The target is a bacterial DNA polymerase subunit beta, or possibly one domain of it.

Target sequence: MKSLISISKKIWEERKKYFENYLEHGEKIKRIARDLLSDDLKVLIFGSVVRGDWNANSDIDVLIVSEKFSSNWEENRWVRTHIKRSIGSLSPFQIHLASVEEYESWWKRFVEKNCVEV

Starting nanobody, numbered sequentially along the chain: QVQLVETGGGLVQAGGSLRLSCVASGGIVEYMLMGWFRQAPGKERDFVAGIMWDGDRIYYQDSVKGRFTISRDNAKNTVYLQMNSLKPEDTAVYYCKAKYFNLSGSSGEGSVWGRGTLVTVSS

Predicted starting complex, target first:
């Protein structure tokens, strides 16, 4: 019982560091994405971490916008998986991918008031 | 591959109500961002409302805020658009859109549109 509580506290403290340093991790995600895609792309962080009302169960939502993200769903999945591994598989980061068209037509409205561009 | 089917469109008098449904099928999807768009004759397809997979983040175009309500029933893989106080300006073909992905990698990710359902609001 006590060792399970200690393990849970340790996991919480590790996740907390991601939330407290989310901009630094966002910059790392941008660099990895640029290297993978060889593209000048947009990276936005949004949700509870930007509003400041996050908790241990929250996600840190990241939107990556690139012309390379169109209909190639298998390639998109590989990119998301690689980025997640690079920043830490247990991190709270949730990676969303959008084409430029999808960003302009729809994602922009979801993130417009509550995001930080990295 | 995920498919979307809209229902509930029709002809209604100004001030009336309609409820649109969008049923997603064609695989198991862990995450699905869903929304409604509309296209009036001669205009571009424009955002109406969207809802994230957590069910808590909901966004509306300003012109429909307070009149339209988006909701979802994850057990049925269905998103609804309750449209109240309809105006002639709401006349359009309404399209459902989904952006989906799986962390497990079983179905991959994609973006898909429904076929659309016509809403006509007469004065």
């Amino acid at each position: 019982m006590k060792s399970l509580i200690s393990i849970s506290k340790k996991i919480w403290e590790e996740r907390k560091k991601y939330f407290e340093n989310y901009l630094e991790h966002g910059e790392k995600i941008k660099r990895i994405a640029r290297d993978l895609l060889s593209d000048d792309l947009k990276v936005l962080i949004f949700g509870s971490v930007v509003r400041g009302d996050w908790n241990a169960n929250s996600d840190i939502d990241v939107l990556i916008v690139s012309e390379k993200f169109s209909s190639n769903w298998e390639e998109n999945r590989w990119v998301r998986t690689h980025i997640k591994r690079s920043i830490g598989s247990l991190s709270p980061f949730q990676i969303h991918l959008a084409s430029v068209e999808e960003y302009e037509s729809w994602w922009k409205r979801f993130v417009e008031k509550n995001c930080v561009e990295v | 591959q995920v498919q979307l089917v809209e229902t509930g469109g029709g002809l209604v008098q100004a001030g009336g109500s309609l409820r649109l449904s969008c049923v997603a099928s064609g695989g198991i999807v862990e995450y699905m961002l869903m929304g409604w768009f509309r296209q009036a004759p001669g205009k571009e397809r424009d955002f109406v409302a969207g809802i994230m997979w957590d069910g808590d983040r909901i966004y509306y175009q300003d012109s429909v805020k307070g009149r339209f309500t988006i909701s979802r029933d994850n057990a049925k893989n269905t998103v609804y658009l309750q449209m109240n106080s309809l105006k002639p300006e709401d006349t359009a073909v309404y399209y459902c859109k989904a952006k989906y992905f799986n962390l497990s990698g079983s179905s991959g990710e994609g973006s898909v549109w429904g076929r659309g359902t016509l809403v006509t609001v007469s004065s």

All structures and binding outcomes here are computational predictions, and none has been measured.

The first mutant has alanine in place of the binder's Arg57 (CDR2), leucine in place of Lys99 and tyrosine in place of Glu109 (both CDR3). These residues form salt bridges with target Asp61, Glu102 and Arg80, respectively; Lys99 also hydrogen-bonds to the Leu97 backbone, and Glu109 rests against Trp73. The mutant is predicted to bind worse than the starting design, which remains the incumbent. No reliable pose emerges. Losing the charge pairs is a plausible cause, but the substitutions cannot be judged separately.

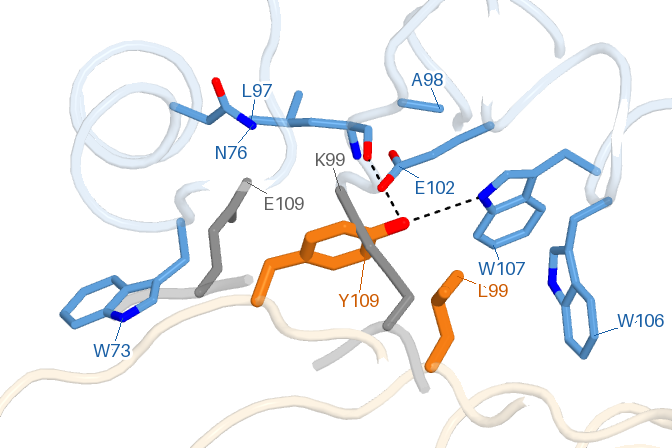
Tyr109 and Leu99 near target Trp73, Leu97 and Glu102, with old side chains in gray, new ones in orange and target residues in blue. Each close-up shows one of several predicted models, with close polar atoms joined by dashes; the text follows the consensus of the predictions, so the two can differ.

Within CDR3, the next mutant carries glutamate in place of Asn102 and tryptophan in place of both Gly108 and Glu109. Asn102 grazes target Arg80, Gly108 brushes Trp73 and Arg77, and Glu109 pairs with Arg80. The combination underperforms in silico and is dropped. Its placement is uncertain; the bulky indoles may crowd the loop while removing a useful charge.

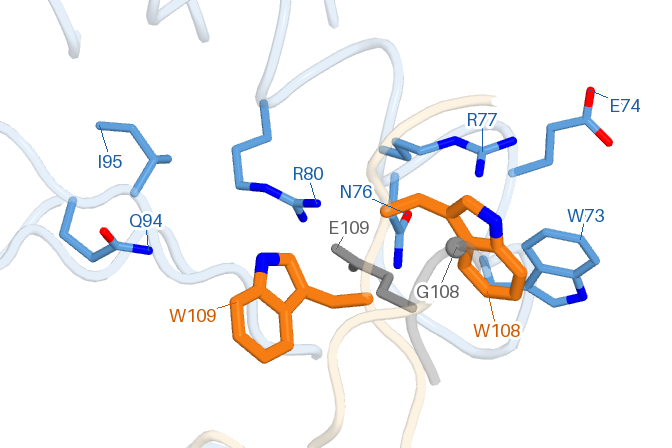
Trp108 and Trp109, laid onto the earlier design's pose, near target Trp73, Arg77 and Arg80.

Asparagine in place of Tyr31 and proline in place of Gly35 (CDR1) accompany phenylalanine in place of Tyr59 (CDR2). The CDR1 residues lightly touch target Gln94 and Trp106, respectively, while Tyr59 lies against Phe110 and hydrogen-bonds to its backbone. This mutant is inferior by the score and is set aside. The model cannot dock it convincingly. Proline could distort the binder's strand, and phenylalanine lacks the hydrogen-bonding hydroxyl, but neither effect is isolated.

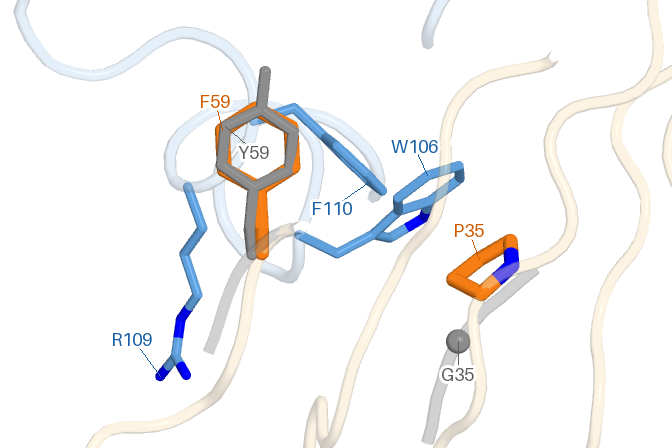
Phe59 and Pro35 with target Trp106, Arg109 and Phe110.

Another mutant has tyrosine in place of Arg57, glycine in place of Ser107 and aspartate in place of Glu109. Arg57 and Glu109 hold their salt bridges to target Asp61 and Arg80, and Ser107, in CDR3, skims Trp73 and Arg77. The mutant is expected to be a stronger binder and becomes the incumbent. Tyr57 nestles against target Phe46, Gly47 and Phe110 and hydrogen-bonds to Arg51. The Gly107 backbone bonds to Arg77, while Asp109 keeps the Arg80 bridge, leans on Arg77 and makes a main-chain hydrogen bond with Trp73. Binder Lys99 also gains contact with target Trp106. Aromatic packing and a closer-fitting CDR3 could both contribute.

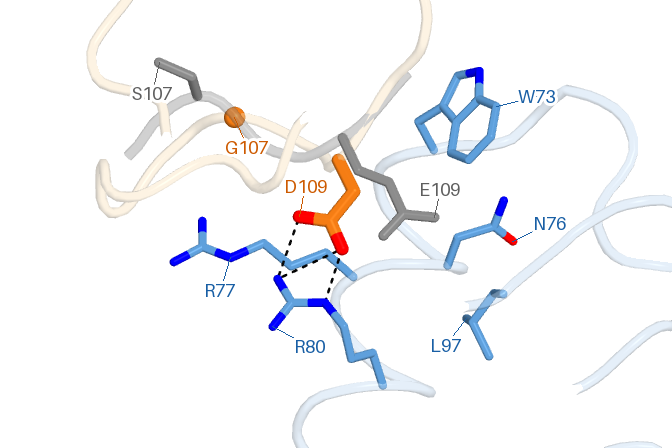
Asp109 and Gly107 beside target Trp73, Arg77 and Arg80.

Tryptophan in place of Gly50 alters a CDR2 position that only just reaches target Phe110. Binding is predicted to be worse, so glycine stays. No dependable pose is found, suggesting that there is too little room here for a large ring.

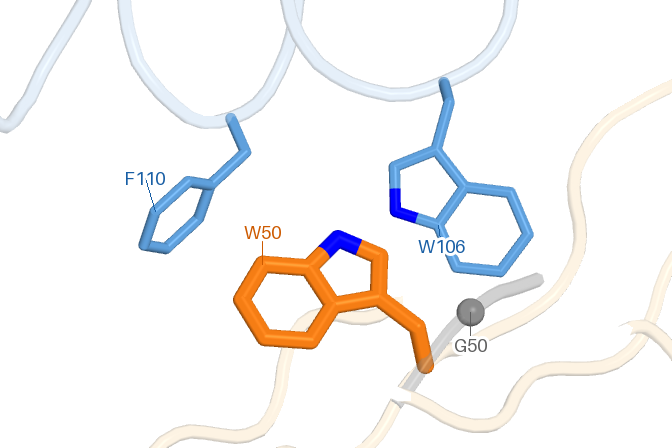
Trp50 near target Trp106 and Phe110.

Tyrosine in place of both Leu33 (CDR1) and Gly105 (CDR3) is combined with glutamate in place of Asp109. Leu33 sits against target Trp106, Trp107 and Phe110, Gly105 grazes Arg77, and Asp109 engages Trp73, Arg77 and Arg80. The mutant is far inferior by the score and is discarded. Its binding mode is unresolved. Every substitution adds size, so crowding is plausible, though its source cannot be assigned.

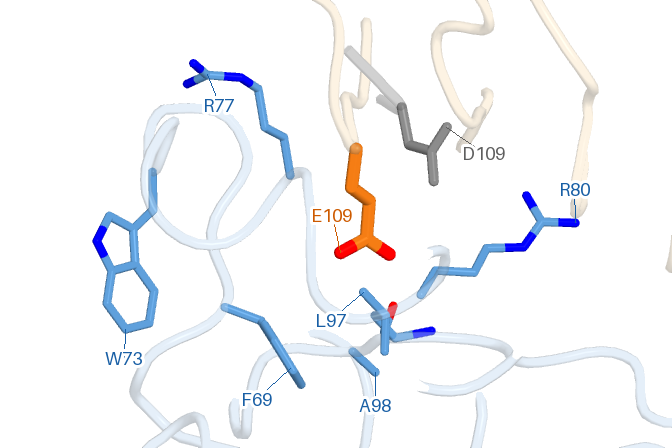
Glu109 among target Trp73, Arg77, Arg80 and Leu97.

The following mutant has arginine in place of Trp53, a CDR2 residue with no persistent target contact in the incumbent. It outperforms in silico, and Arg53 is carried forward. The arginine has no stable partner either, so direct contacts do not explain the gain.

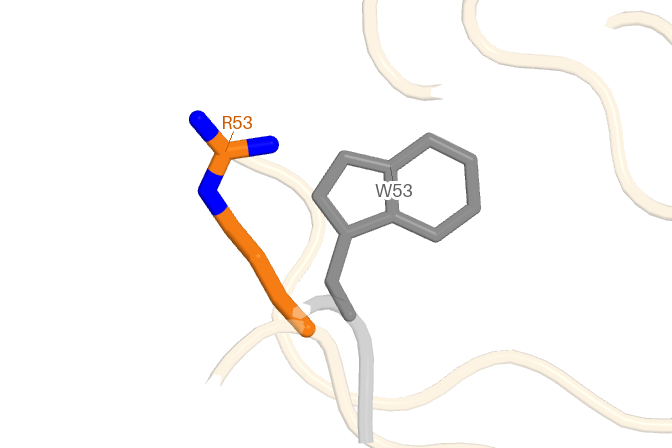
Arg53 in place of tryptophan, with no target residue close enough to be drawn.

Isoleucine in place of Met32 (CDR1) comes with phenylalanine in place of Lys97 (CDR3). Met32 lies on target Gln94 and His96, while Lys97 contacts Trp106 and pairs with Glu102. Predicted to bind better, this mutant takes over as the incumbent. Ile32 retains only slight contact, and Phe97 keeps Trp106 but gives up the salt bridge. Binder Tyr57 gains hydrogen bonds to the backbone of target Phe110 and Val111, and Ser104 gains one to Arg77, although binder Phe47, Met52 and Lys99 lose some contacts. A phenyl ring may suit the Trp106 indole better than lysine does, but Ile32 could share the credit.

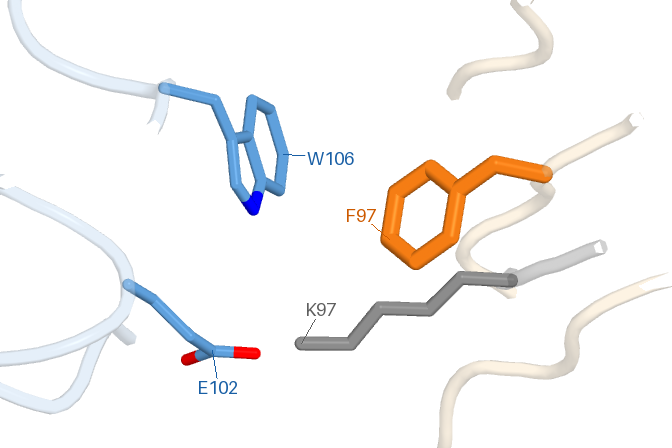
Phe97 with target Glu102 and Trp106.

Asparagine in place of Tyr57 removes a ring that touches target Phe46, Gly47, Phe110 and Asn114, along with its hydrogen bonds to the Phe110 and Val111 backbone. The mutant is superior by the score and is adopted. Asn57 still meets Phe46 and Phe110 and hydrogen-bonds to Arg51 and Asp61, although binder Asp54 now lies near the like-charged Asp61. A compact amide, able to donate and accept hydrogen bonds, probably suits this border between aromatic and charged residues.

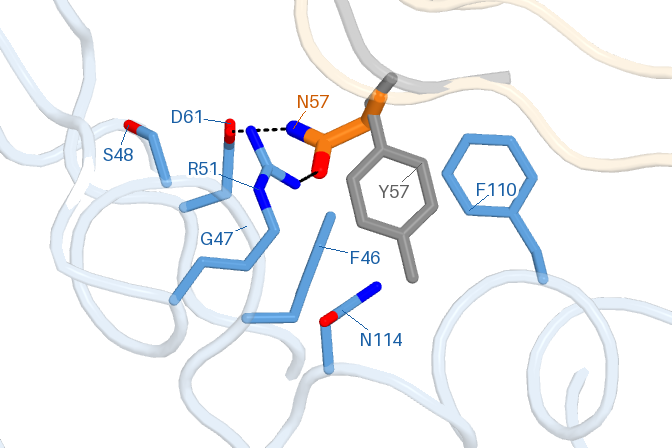
Asn57 among target Phe46, Arg51, Asp61 and Phe110.

Arginine in place of Gly50 is paired with glutamate in place of Asn102. Gly50 has marginal contact with target Phe110, as does Asn102 with Arg77 and Arg80. The mutant is expected to be a far weaker binder, and the incumbent stands. No credible complex is modelled. As with tryptophan, position 50 may lack space, although Glu102, present in an earlier unsuccessful mutant, may also be responsible.

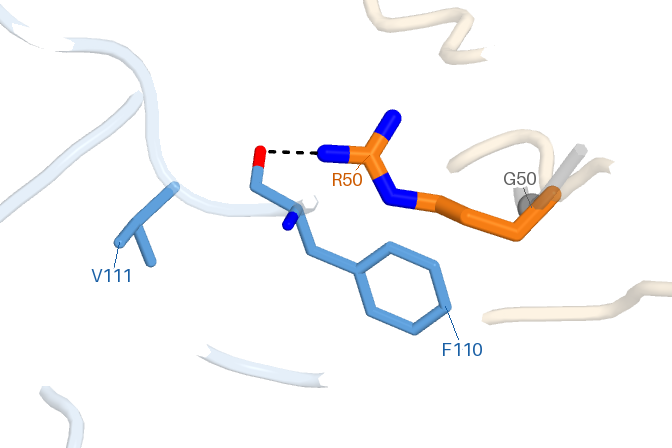
Arg50 near target Phe110 and Val111.

The next mutant has arginine in place of Glu30 (CDR1) and asparagine in place of Asp54 (CDR2). Glu30 has no lasting target contact, whereas Asp54 sits close to the acidic target residues Asp59 and Asp61. The pair outperforms in silico and joins the incumbent. Arg30 remains unengaged and Asn54 brushes Asp59. Relief of charge repulsion is a likely reason, though binder Asp56 now approaches Asp61 and an indirect effect of Arg30 cannot be excluded.

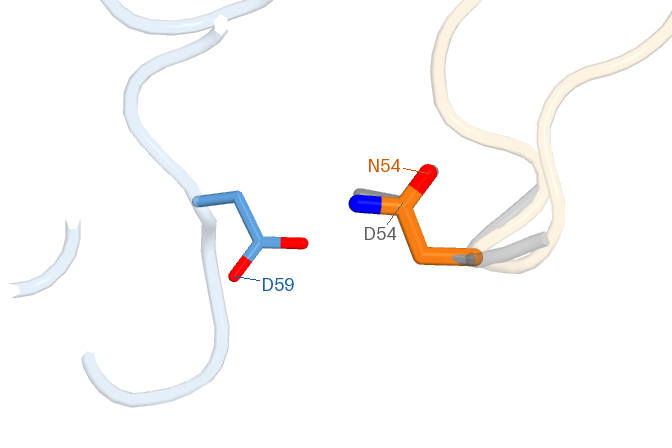
Asn54 beside target Asp59.

Asparagine in place of Met52 (CDR2) is tested with valine in place of Phe101 (CDR3). Met52 rests on target Phe110, and Phe101 on Arg80 and Gln94. The mutant is comparable by the score, leaving the incumbent unchanged. Asn52 keeps Phe110 and hydrogen-bonds to Asp61, while Val101 retains only Arg80. Binder Ile32 settles on target Gln94 and His96 and Arg53 pairs with Asp59, but Asn57 releases Arg51 and Asn102 releases Arg77. The gains and losses appear to cancel.

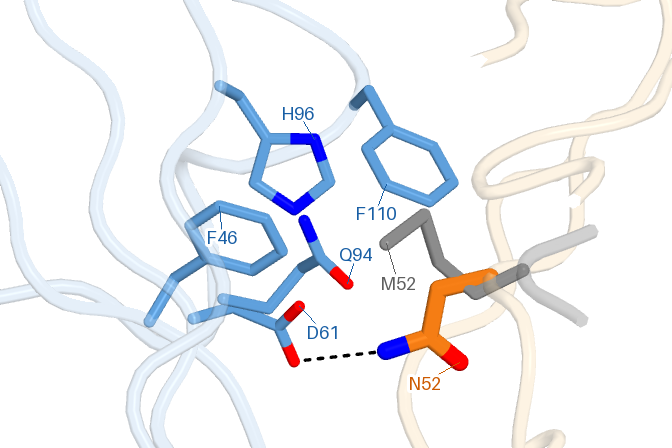
Asn52 near target Phe46, Asp61 and Phe110.

Valine in place of Phe101 is then examined alone, again replacing the ring that spans target Arg80 and Gln94. This mutant is predicted to bind worse and is not kept. Val101 reaches only Arg80, and binder Asn102 no longer lies against target Arg77. Valine seems too short to cover this surface, which implies that Asn52 compensated in the preceding mutant.

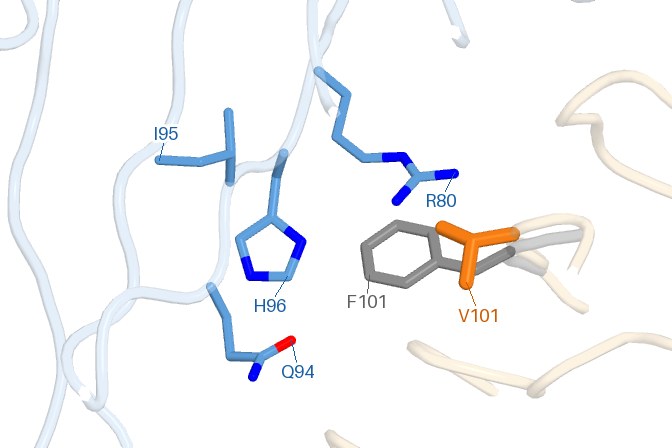
Val101 with target Arg80, Gln94 and His96.

Threonine in place of Leu33 changes the residue lodged against target Trp106, Trp107 and Phe110. The mutant underperforms by a wide margin in silico, and leucine is retained. Thr33 contacts the tryptophans but misses Phe110. Binder Met52 gains target Trp107, yet Phe47 loses Phe110 and Asp46 loses its salt bridge to Arg109. A smaller, polar side chain probably underfills this aromatic cluster and loosens the neighboring framework contacts.

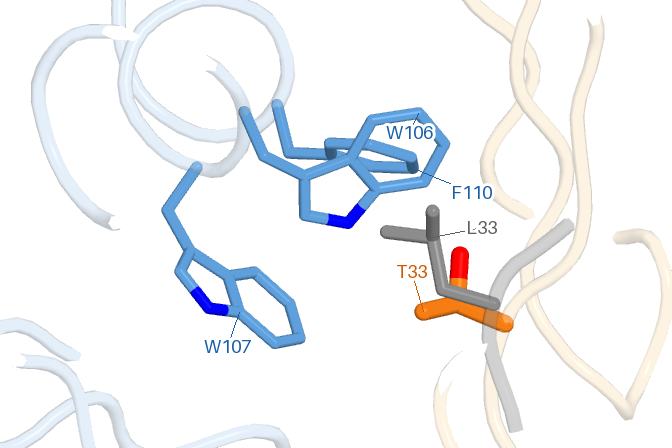
Thr33 facing target Trp106, Trp107 and Phe110.

Glycine in place of Ser106 and alanine in place of Gly108 modify CDR3, where Ser106 skims target Arg77 and Gly108 skims Glu74, Asn76 and Arg77. Predicted binding is essentially unchanged, and neither substitution is adopted. Both positions keep their light contacts, while binder Asn102 loses its packing against Arg77. Small residues appear interchangeable at these peripheral sites.

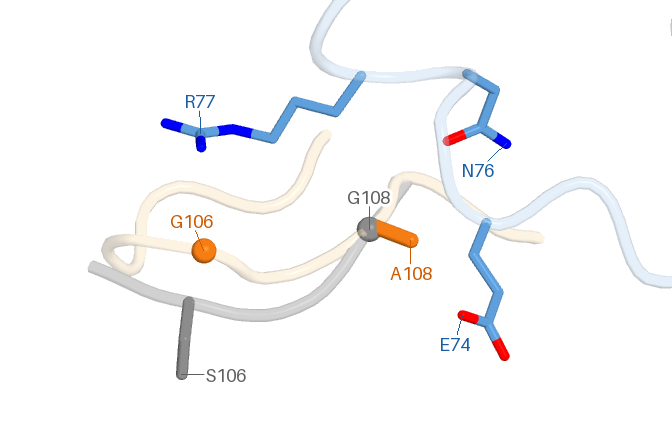
Gly106 and Ala108 near target Glu74, Asn76 and Arg77.

Threonine in place of Asp109 neutralizes a residue that pairs with target Arg80, leans on Arg77 and hydrogen-bonds through the backbone with Asn76. The mutant is expected to be a weaker binder, so aspartate stays. Thr109 only grazes Trp73, Arg80 and Leu97, and binder Asn102 disengages from Arg77. New backbone hydrogen bonds from binder Ser106 and Gly107 to target Thr81 and Arg80 apparently cannot replace the salt bridge.

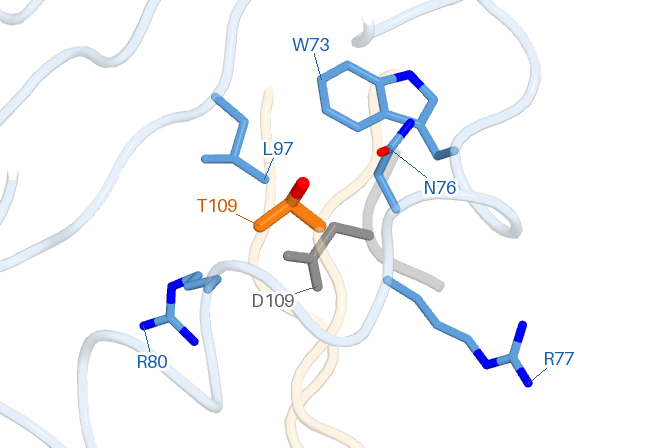
Thr109 near target Trp73, Arg77 and Arg80.

Alanine in place of Gly108, on its own, adds a methyl group where the binder lightly touches target Glu74, Asn76 and Arg77. The mutant is level with the incumbent in silico and does not displace it. Ala108 packs against Glu74, and a backbone hydrogen bond to Arg77 passes from binder Asn102 to Gly105, suggesting an even trade.

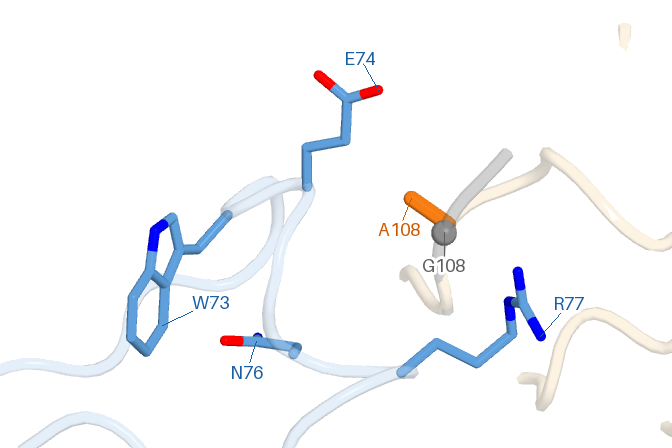
Ala108 beside target Glu74, Asn76 and Arg77.

The best design overall carries Arg30, Ile32, Arg53, Asn54, Asn57, Phe97, Gly107 and Asp109. It has a confidently modelled interface and is predicted to bind far better than the starting nanobody.

Final sequence: QVQLVETGGGLVQAGGSLRLSCVASGGIVRYILMGWFRQAPGKERDFVAGIMRNGDNIYYQDSVKGRFTISRDNAKNTVYLQMNSLKPEDTAVYYCFAKYFNLSGSGGDGSVWGRGTLVTVSS

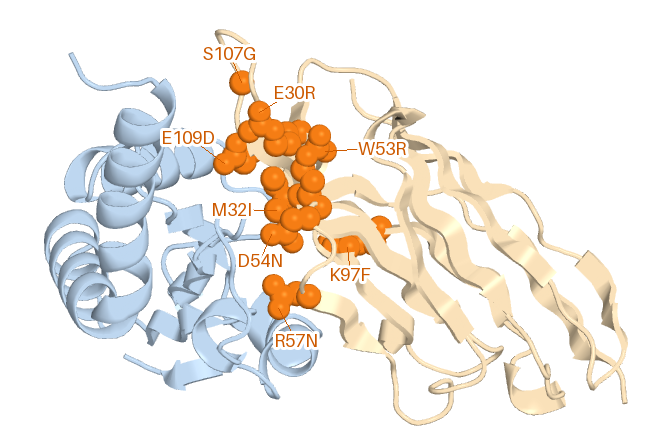
The final complex, with the target in pale blue, the binder in pale orange and side chains that differ from the start as orange spheres.

The predictions favor a binder that covers the target's Trp106, Trp107 and Phe110 with hydrophobic side chains. Leu33 is central, supported by Phe37, Phe47, Met52, Tyr59 and Phe97, while binder Asp46 and Lys99 pair with target Arg109 and Glu102. Against target Arg77 and Arg80, the preferred CDR3 offers a short acid at position 109, a ring at 101 that also reaches Gln94, and backbone hydrogen bonds from positions 102, 104 and 107. Near target Arg51, Asp59 and Asp61, neutral amides are favored at binder position 57 and, less certainly, 54.

The predictions disfavor large side chains at binder position 50, threonine at 33, valine alone at 101 and loss of the charge at 109. Acids facing the target's aspartates and added bulk at the CDR3 tip also look unpromising, although that evidence comes only from combined substitutions.